Scientist: The target is a PucR C-terminal helix-turn-helix domain-containing protein from Eubacteriales: MDKNLLHTGISFIENDLNISKTSSYLFLHRNTLIYRLEKIKEILGLDIKTFKDAFIFYISIKSYFISKP

The starting nanobody, numbered sequentially along its chain, is: QVQLQESGGGSVQAGGSLKLSCAASGRTIIVKAIGWFRQAPGQDREFVATIYWDGFTEYADSVKGRFTISRDNAKNTGYLQMNSLKPEDTAVYYCAANVRYSDGGSDLEEYWGQGTQVTVSS

Folding the sequences together gives this model.
Amino acid sequence: MDKNLLHTGISFIENDLNISKTSSYLFLHRNTLIYRLEKIKEILGLDIKTFKDAFIFYISIKSYFISKP
Amino acid sequence: QVQLQESGGGSVQAGGSLKLSCAASGRTIIVKAIGWFRQAPGQDREFVATIYWDGFTEYADSVKGRFTISRDNAKNTGYLQMNSLKPEDTAVYYCAANVRYSDGGSDLEEYWGQGTQVTVSS
Repeated sequence: MDKNLLHTGISFIENDLNISKTSSYLFLHRNTLIYRLEKIKEILGLDIKTFKDAFIFYISIKSYFISKP
Repeated sequence: QVQLQESGGGSVQAGGSLKLSCAASGRTIIVKAIGWFRQAPGQDREFVATIYWDGFTEYADSVKGRFTISRDNAKNTGYLQMNSLKPEDTAVYYCAANVRYSDGGSDLEEYWGQGTQVTVSS
């Protein structure tokens, strides 16, 4: 899984599942962010625009970034 | 209000190195993300690199392994170390930052620098 894609998912969740706020934070056009969220769904089977899948994604992936020094 | 000042641009022979700086100044601020973009004459602006508050970095494929982005939080300054420069790296390089004011909510404001010229001669 591309680390940039995982970081996009974490950033989306940490920006309140808000497309506009997240795209601004990442310096991305909204359409690019939407494409990346669809890639996450394609690869992991998780639609992180929904609370249940965002929760699963966050607890599973956030530990990966927390463990970095 | 916040201002971004780029520095470190110039002319260099192919294979050379340059280090760009982007200093954010203003009232009490938290710089959440710093990015570098470039634009050659007649071309669209191209993403180069970004460093985020959590330390994560992202690079365009064309610069991976040659460019390194870093930041100094104490100085609110980002850096782009550019090694093994090629003539195709010739462009105006722009710094961009997403900034949160310490006395504000979670809203981010996006700022851009004026640009600095990088010229790489063959």

Colleague: All structures and binding changes here are computed predictions, not observations.

Scientist: The first round makes I34V and G35P in the binder's CDR1, where both residues graze target F27. What's the binding verdict?

Colleague: Unfavorable: weaker predicted binding. No reliable pose emerges. Proline may distort the backbone, though either replacement could be responsible.

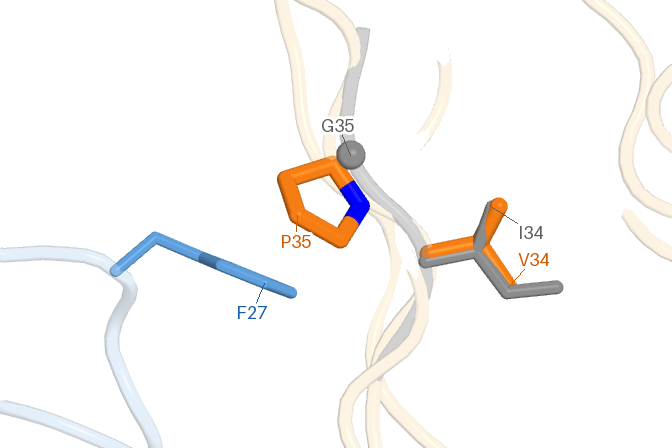
I34V and G35P overlaid on the parent's pose by target F27, with old side chains gray, new ones orange and target residues blue. Throughout, dashed lines are the polar contacts of just the one model drawn; a bond that most other predictions lack is treated as absent in the text.

Scientist: E58 in CDR2 rests against target N4 and forms a salt bridge with R36. Does E58Q cost us anything?

Colleague: No cost; predicted binding holds. Glutamine hydrogen-bonds to target N4, so the salt bridge seems dispensable. The parent sequence keeps E58.

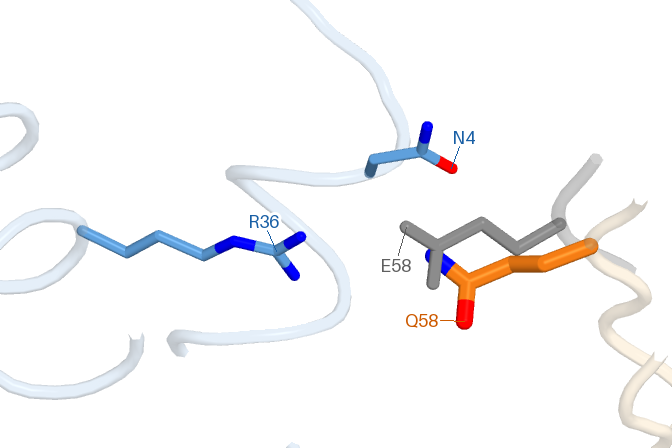
E58Q beside target N4 and R36.

Scientist: In CDR2, Y52 contacts target H7, Y25 and L26, while F56 contacts target K3, N4, H7 and F65. Is Y52Q with F56I deleterious?

Colleague: Yes, deleterious in the prediction. The binder's placement becomes uncertain, perhaps because two broad aromatic packing surfaces disappear together.

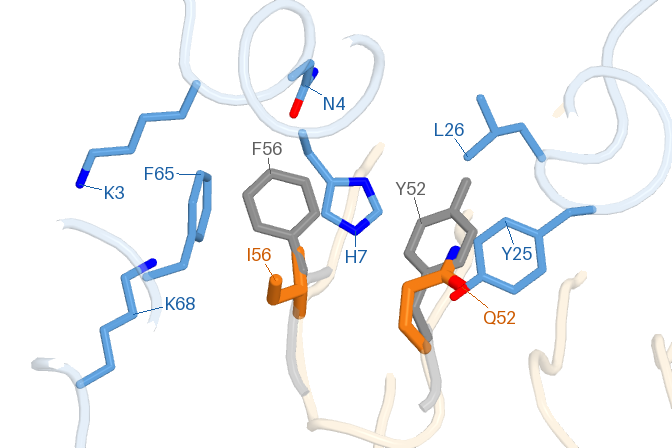
Y52Q and F56I overlaid on the parent's pose near target H7, Y25, L26 and F65.

Scientist: A33 in CDR1 sits against target F27. Is the A33S variant worse than the parent sequence?

Colleague: No, it is predicted to bind better, and becomes the parent sequence. Serine keeps that contact, touches target Y25 and hydrogen-bonds to its backbone, apparently taking over a bond that binder N98 loses. Binder W53 also engages Y25, while binder D54 nears the like-charged target E14. The small hydroxyl probably anchors the loop without crowding it.

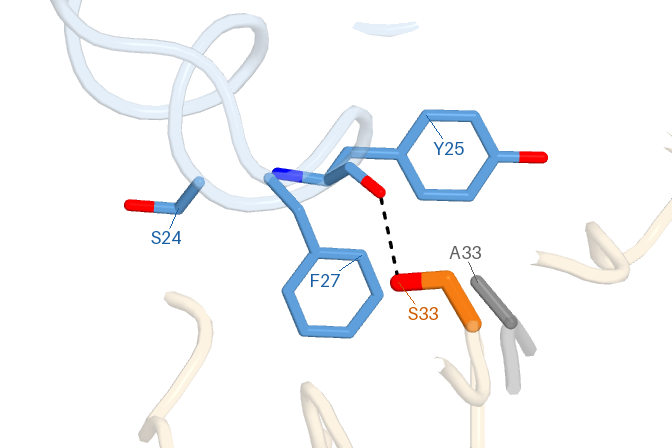
A33S beside target S24, Y25 and F27.

Scientist: W53 in CDR2 lies against target Y25 and bonds to it through the binder's backbone; A97 in CDR3 grazes target F27. What's the verdict on W53D with A97V?

Colleague: Favorable: stronger predicted binding, and both carry forward. Aspartate hydrogen-bonds to target Y25, while valine still hardly reaches F27. A compact polar partner may suit that tyrosine, but valine could also contribute.

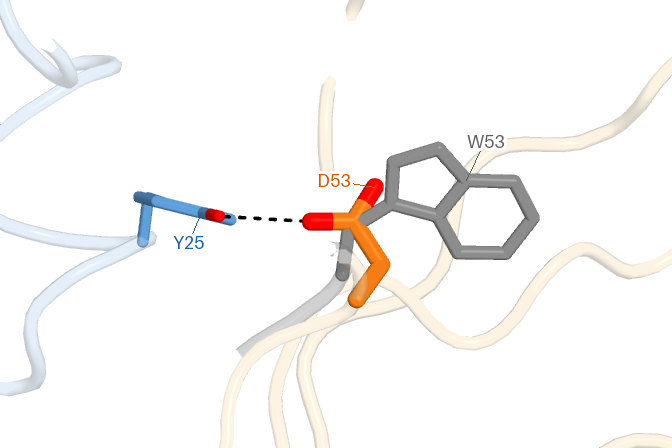
W53D beside target Y25.

Scientist: K32 in CDR1 leans on target Y25, and E109 in CDR3 has no consistent contact. Does K32M with E109S cost anything?

Colleague: Yes, much predicted binding is lost. There is no dependable pose to explain why, or to show which removed charge matters.

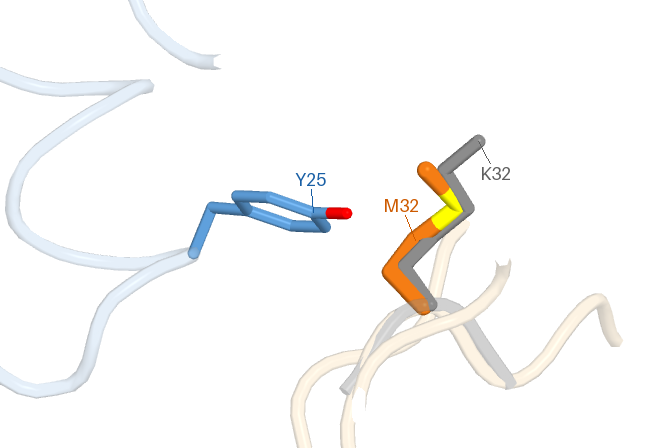
K32M overlaid on the parent's pose by target Y25.

Scientist: Binder D53 hydrogen-bonds to target Y25, and E110 in CDR3 contacts target F27. Is D53M with E110Y deleterious?

Colleague: Yes, severely so in the model, with no trustworthy pose. Methionine cannot reproduce aspartate's hydrogen bonding, and tyrosine might crowd target F27.

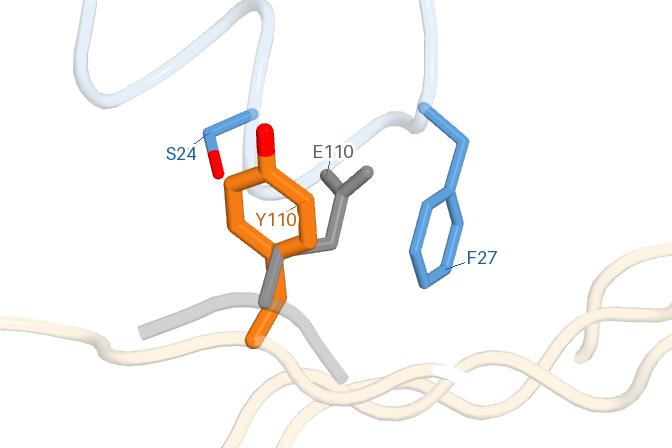
E110Y beside target S24 and F27.

Scientist: Binder K32 touches target Y25, and binder E110 touches target F27. Is the K32R, E110S variant worse than the parent sequence?

Colleague: No, its predicted binding is better, and both replacements stay. Arginine keeps the Y25 contact and hydrogen-bonds to target N15; serine only brushes target S24. Arginine's reach, a smaller uncharged residue at 110, or both may help.

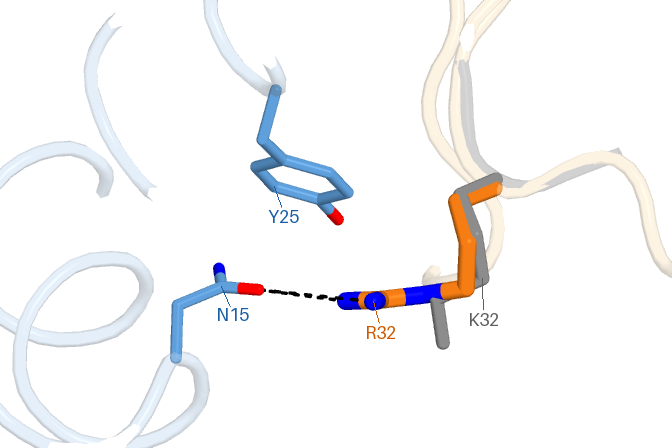
K32R beside target N15 and Y25.

Scientist: Binder R32 engages target N15 and Y25, while D54 in CDR2 hydrogen-bonds to target H7 near E14. What's the verdict on R32K with D54T?

Colleague: Indifferent: no real predicted change, so the parent sequence stands. Lysine retains only Y25, and threonine skims target H7 and Y25. Relief of charge repulsion may offset the lost hydrogen bonds.

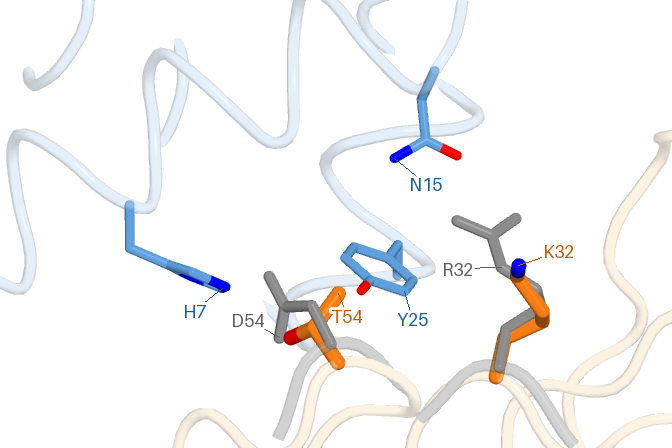
R32K and D54T beside target H7, N15 and Y25.

Scientist: Binder Y52 nestles against target H7, Y25 and L26, and binder D53 bonds to Y25. Does Y52F with D53I cost anything?

Colleague: Yes, predicted binding falls steeply. Phenylalanine preserves the packing, but isoleucine scarcely meets Y25, and binder R32 loses target N15. That suggests the loss comes from position 53, without isolating it.

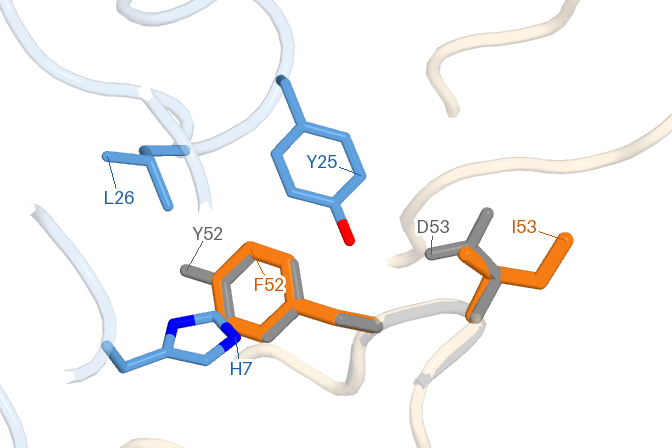
Y52F and D53I beside target H7, Y25 and L26.

Scientist: With binder R32 bonded to target N15 and binder D54 to target H7, is R32K with D54N deleterious?

Colleague: Yes, predicted binding weakens. Lysine keeps only target Y25, and asparagine grazes H7 and Y25. The threonine version looks the same, so the contacts don't explain the difference.

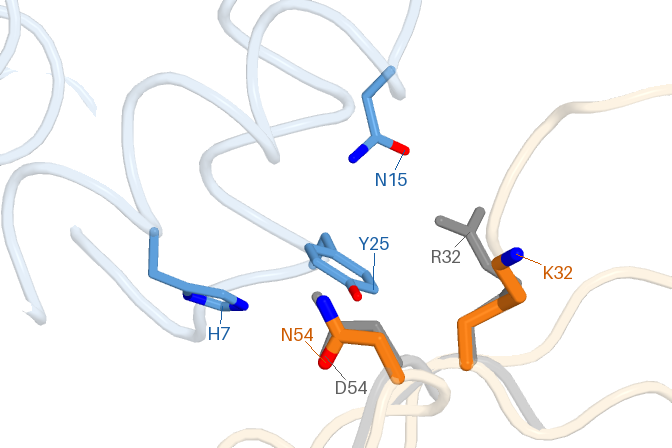
R32K and D54N beside target H7, N15 and Y25.

Scientist: This round makes D53Y alone, where the binder's aspartate hydrogen-bonds to target Y25. Is that worse than the parent sequence?

Colleague: Yes, it is predicted to be far worse. Only the new residue's backbone bonds to Y25, and binder R32 again loses target N15. Aspartate probably both holds Y25 and helps position the arginine.

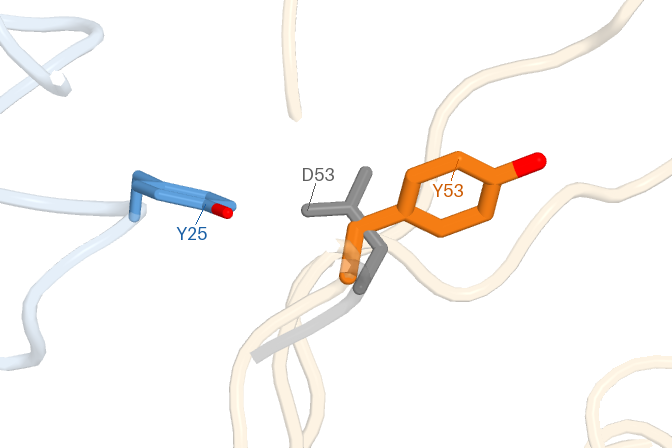
D53Y beside target Y25.

Scientist: Binder S33 touches target Y25 and F27 and bonds to Y25's backbone; binder S110 brushes target S24. What's the verdict on S33A with S110R?

Colleague: Unfavorable: much weaker predicted binding. Alanine keeps the packing but loses the bond. Arginine bonds to target S24's backbone and touches F27, and binder F56 and L108 gain contacts. These apparently cannot replace the hydroxyl at 33, though arginine itself may also hurt.

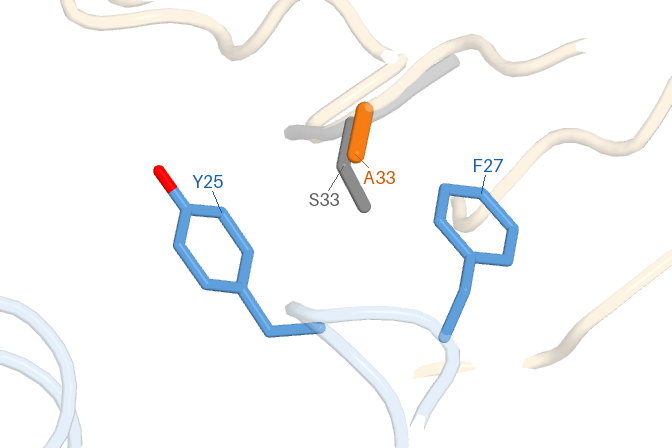
S33A beside target Y25 and F27.

Scientist: Binder D54 bonds to target H7, and L108 in CDR3 rests on target K21 and Y25. Does D54T with L108I cost anything?

Colleague: No cost; modelled binding holds, though neither is adopted. Threonine gives up the bond, while isoleucine keeps the packing and adds target S24. Both positions seem to tolerate these similarly sized replacements.

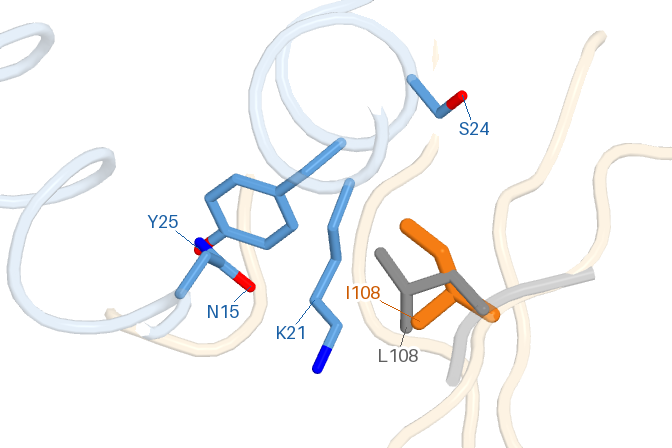
L108I beside target N15, K21, S24 and Y25.

Scientist: Binder F56 covers target K3, N4 and H7. N98 in CDR3 touches target S24 and F27 and bonds to S24's backbone. Is F56I with N98E deleterious?

Colleague: Yes, the predicted loss is large, and no convincing pose remains. Glutamate lacks asparagine's donor group and isoleucine lacks the ring; either could matter.

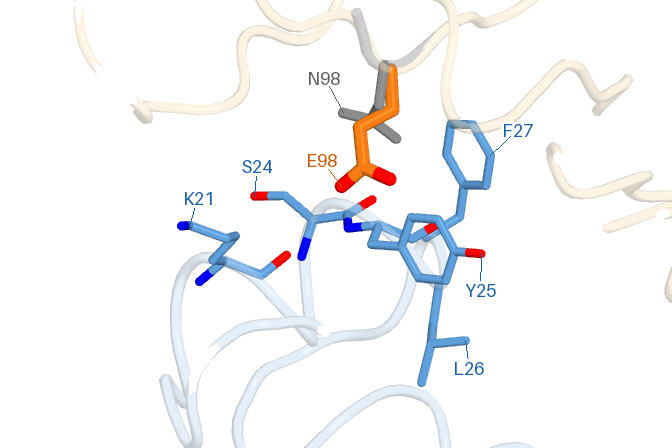
N98E overlaid on the parent's pose near target S24, Y25 and F27.

Scientist: Binder Y52 fits against target H7, Y25 and L26. Is Y52R worse than the parent sequence?

Colleague: Yes, it is expected to bind worse. Arginine adds a bond to L26's backbone but loses H7, and binder R32 approaches the like-charged target K21. A ring probably fills this site better.

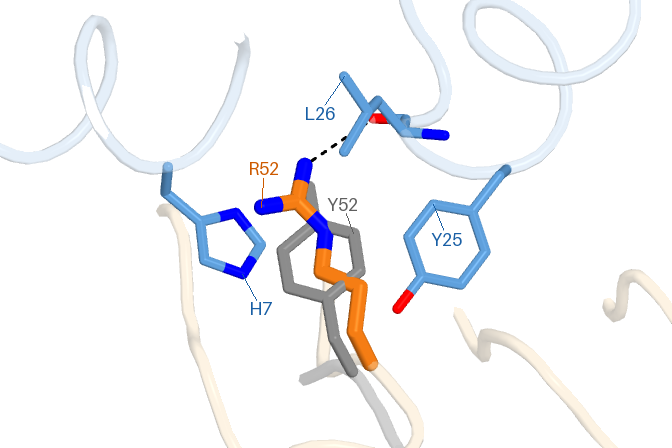
Y52R beside target H7, Y25 and L26.

Scientist: Y52N changes that same ring, and L108V changes the leucine against target K21 and Y25. What's the verdict on the pair?

Colleague: Unfavorable: far weaker computed binding. Asparagine retains only Y25, and valine only K21. Binder N98 gains contact with Y25 but loses its bond to target S24, and binder S106 loses its bonds to K21. Shorter side chains may unsettle neighboring contacts.

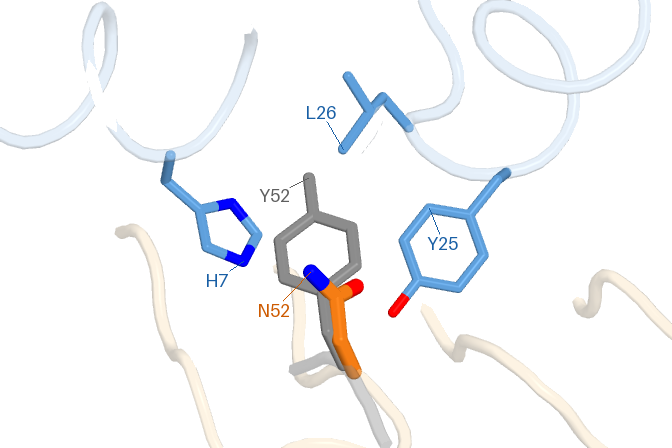
Y52N beside target H7, Y25 and L26.

Scientist: Binder S33 bonds to target Y25's backbone beside F27, which binder V97 grazes. Does S33E with V97I cost anything?

Colleague: Yes, predicted binding drops sharply, leaving no clear pose. Glutamate is probably too large and charged for this spot, although isoleucine may contribute.

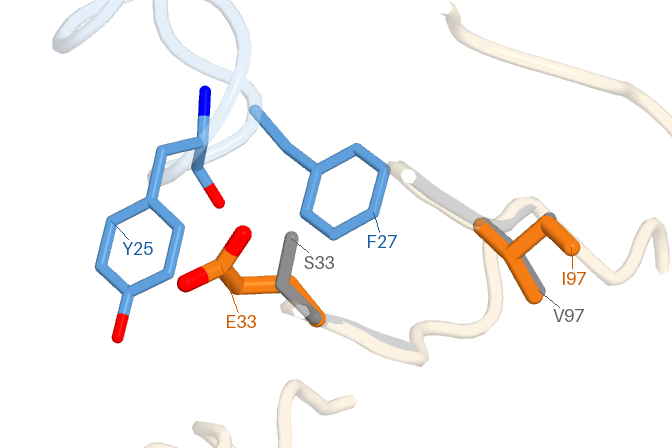
S33E and V97I overlaid on the parent's pose by target Y25 and F27.

Scientist: Which design is best overall?

Colleague: The one carrying K32R, A33S, W53D, A97V and E110S, with a confidently modelled interface and far better predicted binding than the start: QVQLQESGGGSVQAGGSLKLSCAASGRTIIVRSIGWFRQAPGQDREFVATIYDDGFTEYADSVKGRFTISRDNAKNTGYLQMNSLKPEDTAVYYCAVNVRYSDGGSDLESYWGQGTQVTVSS

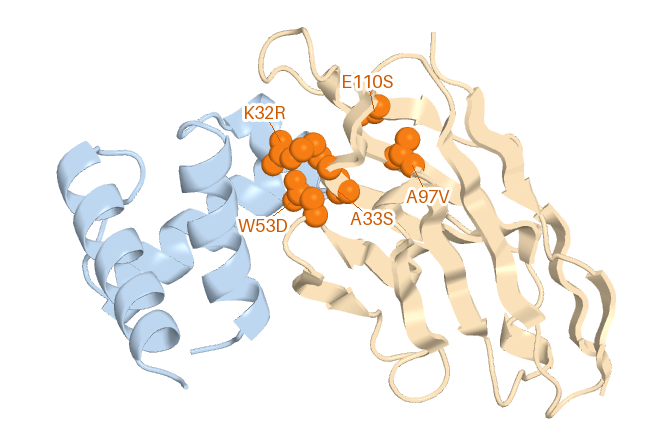
The final complex, with target pale blue, binder pale orange and changed side chains as orange spheres.

Scientist: What does this target want from a binder?

Colleague: The predictions favor surrounding target Y25 and F27 with close packing and short polar side chains. On the binder, that means serine at 33 and aspartate at 53 bonding to Y25, with F37, T50, A96 and N98 against F27. They favor aromatic rings at binder 52 and 56 around target H7, and leucine or isoleucine at 108 against target K21, which binder S106 also hydrogen-bonds. Position 32 appears to suit a long positive side chain and 110 a small one, while 54 accepts threonine and 58 glutamine.

The predictions argue against hydrophobic or bulky residues at 53 and against removing the ring at 52. From paired replacements only, they also discourage proline at 35, asparagine at 54, glutamate at 33 or 98, and large side chains at 110.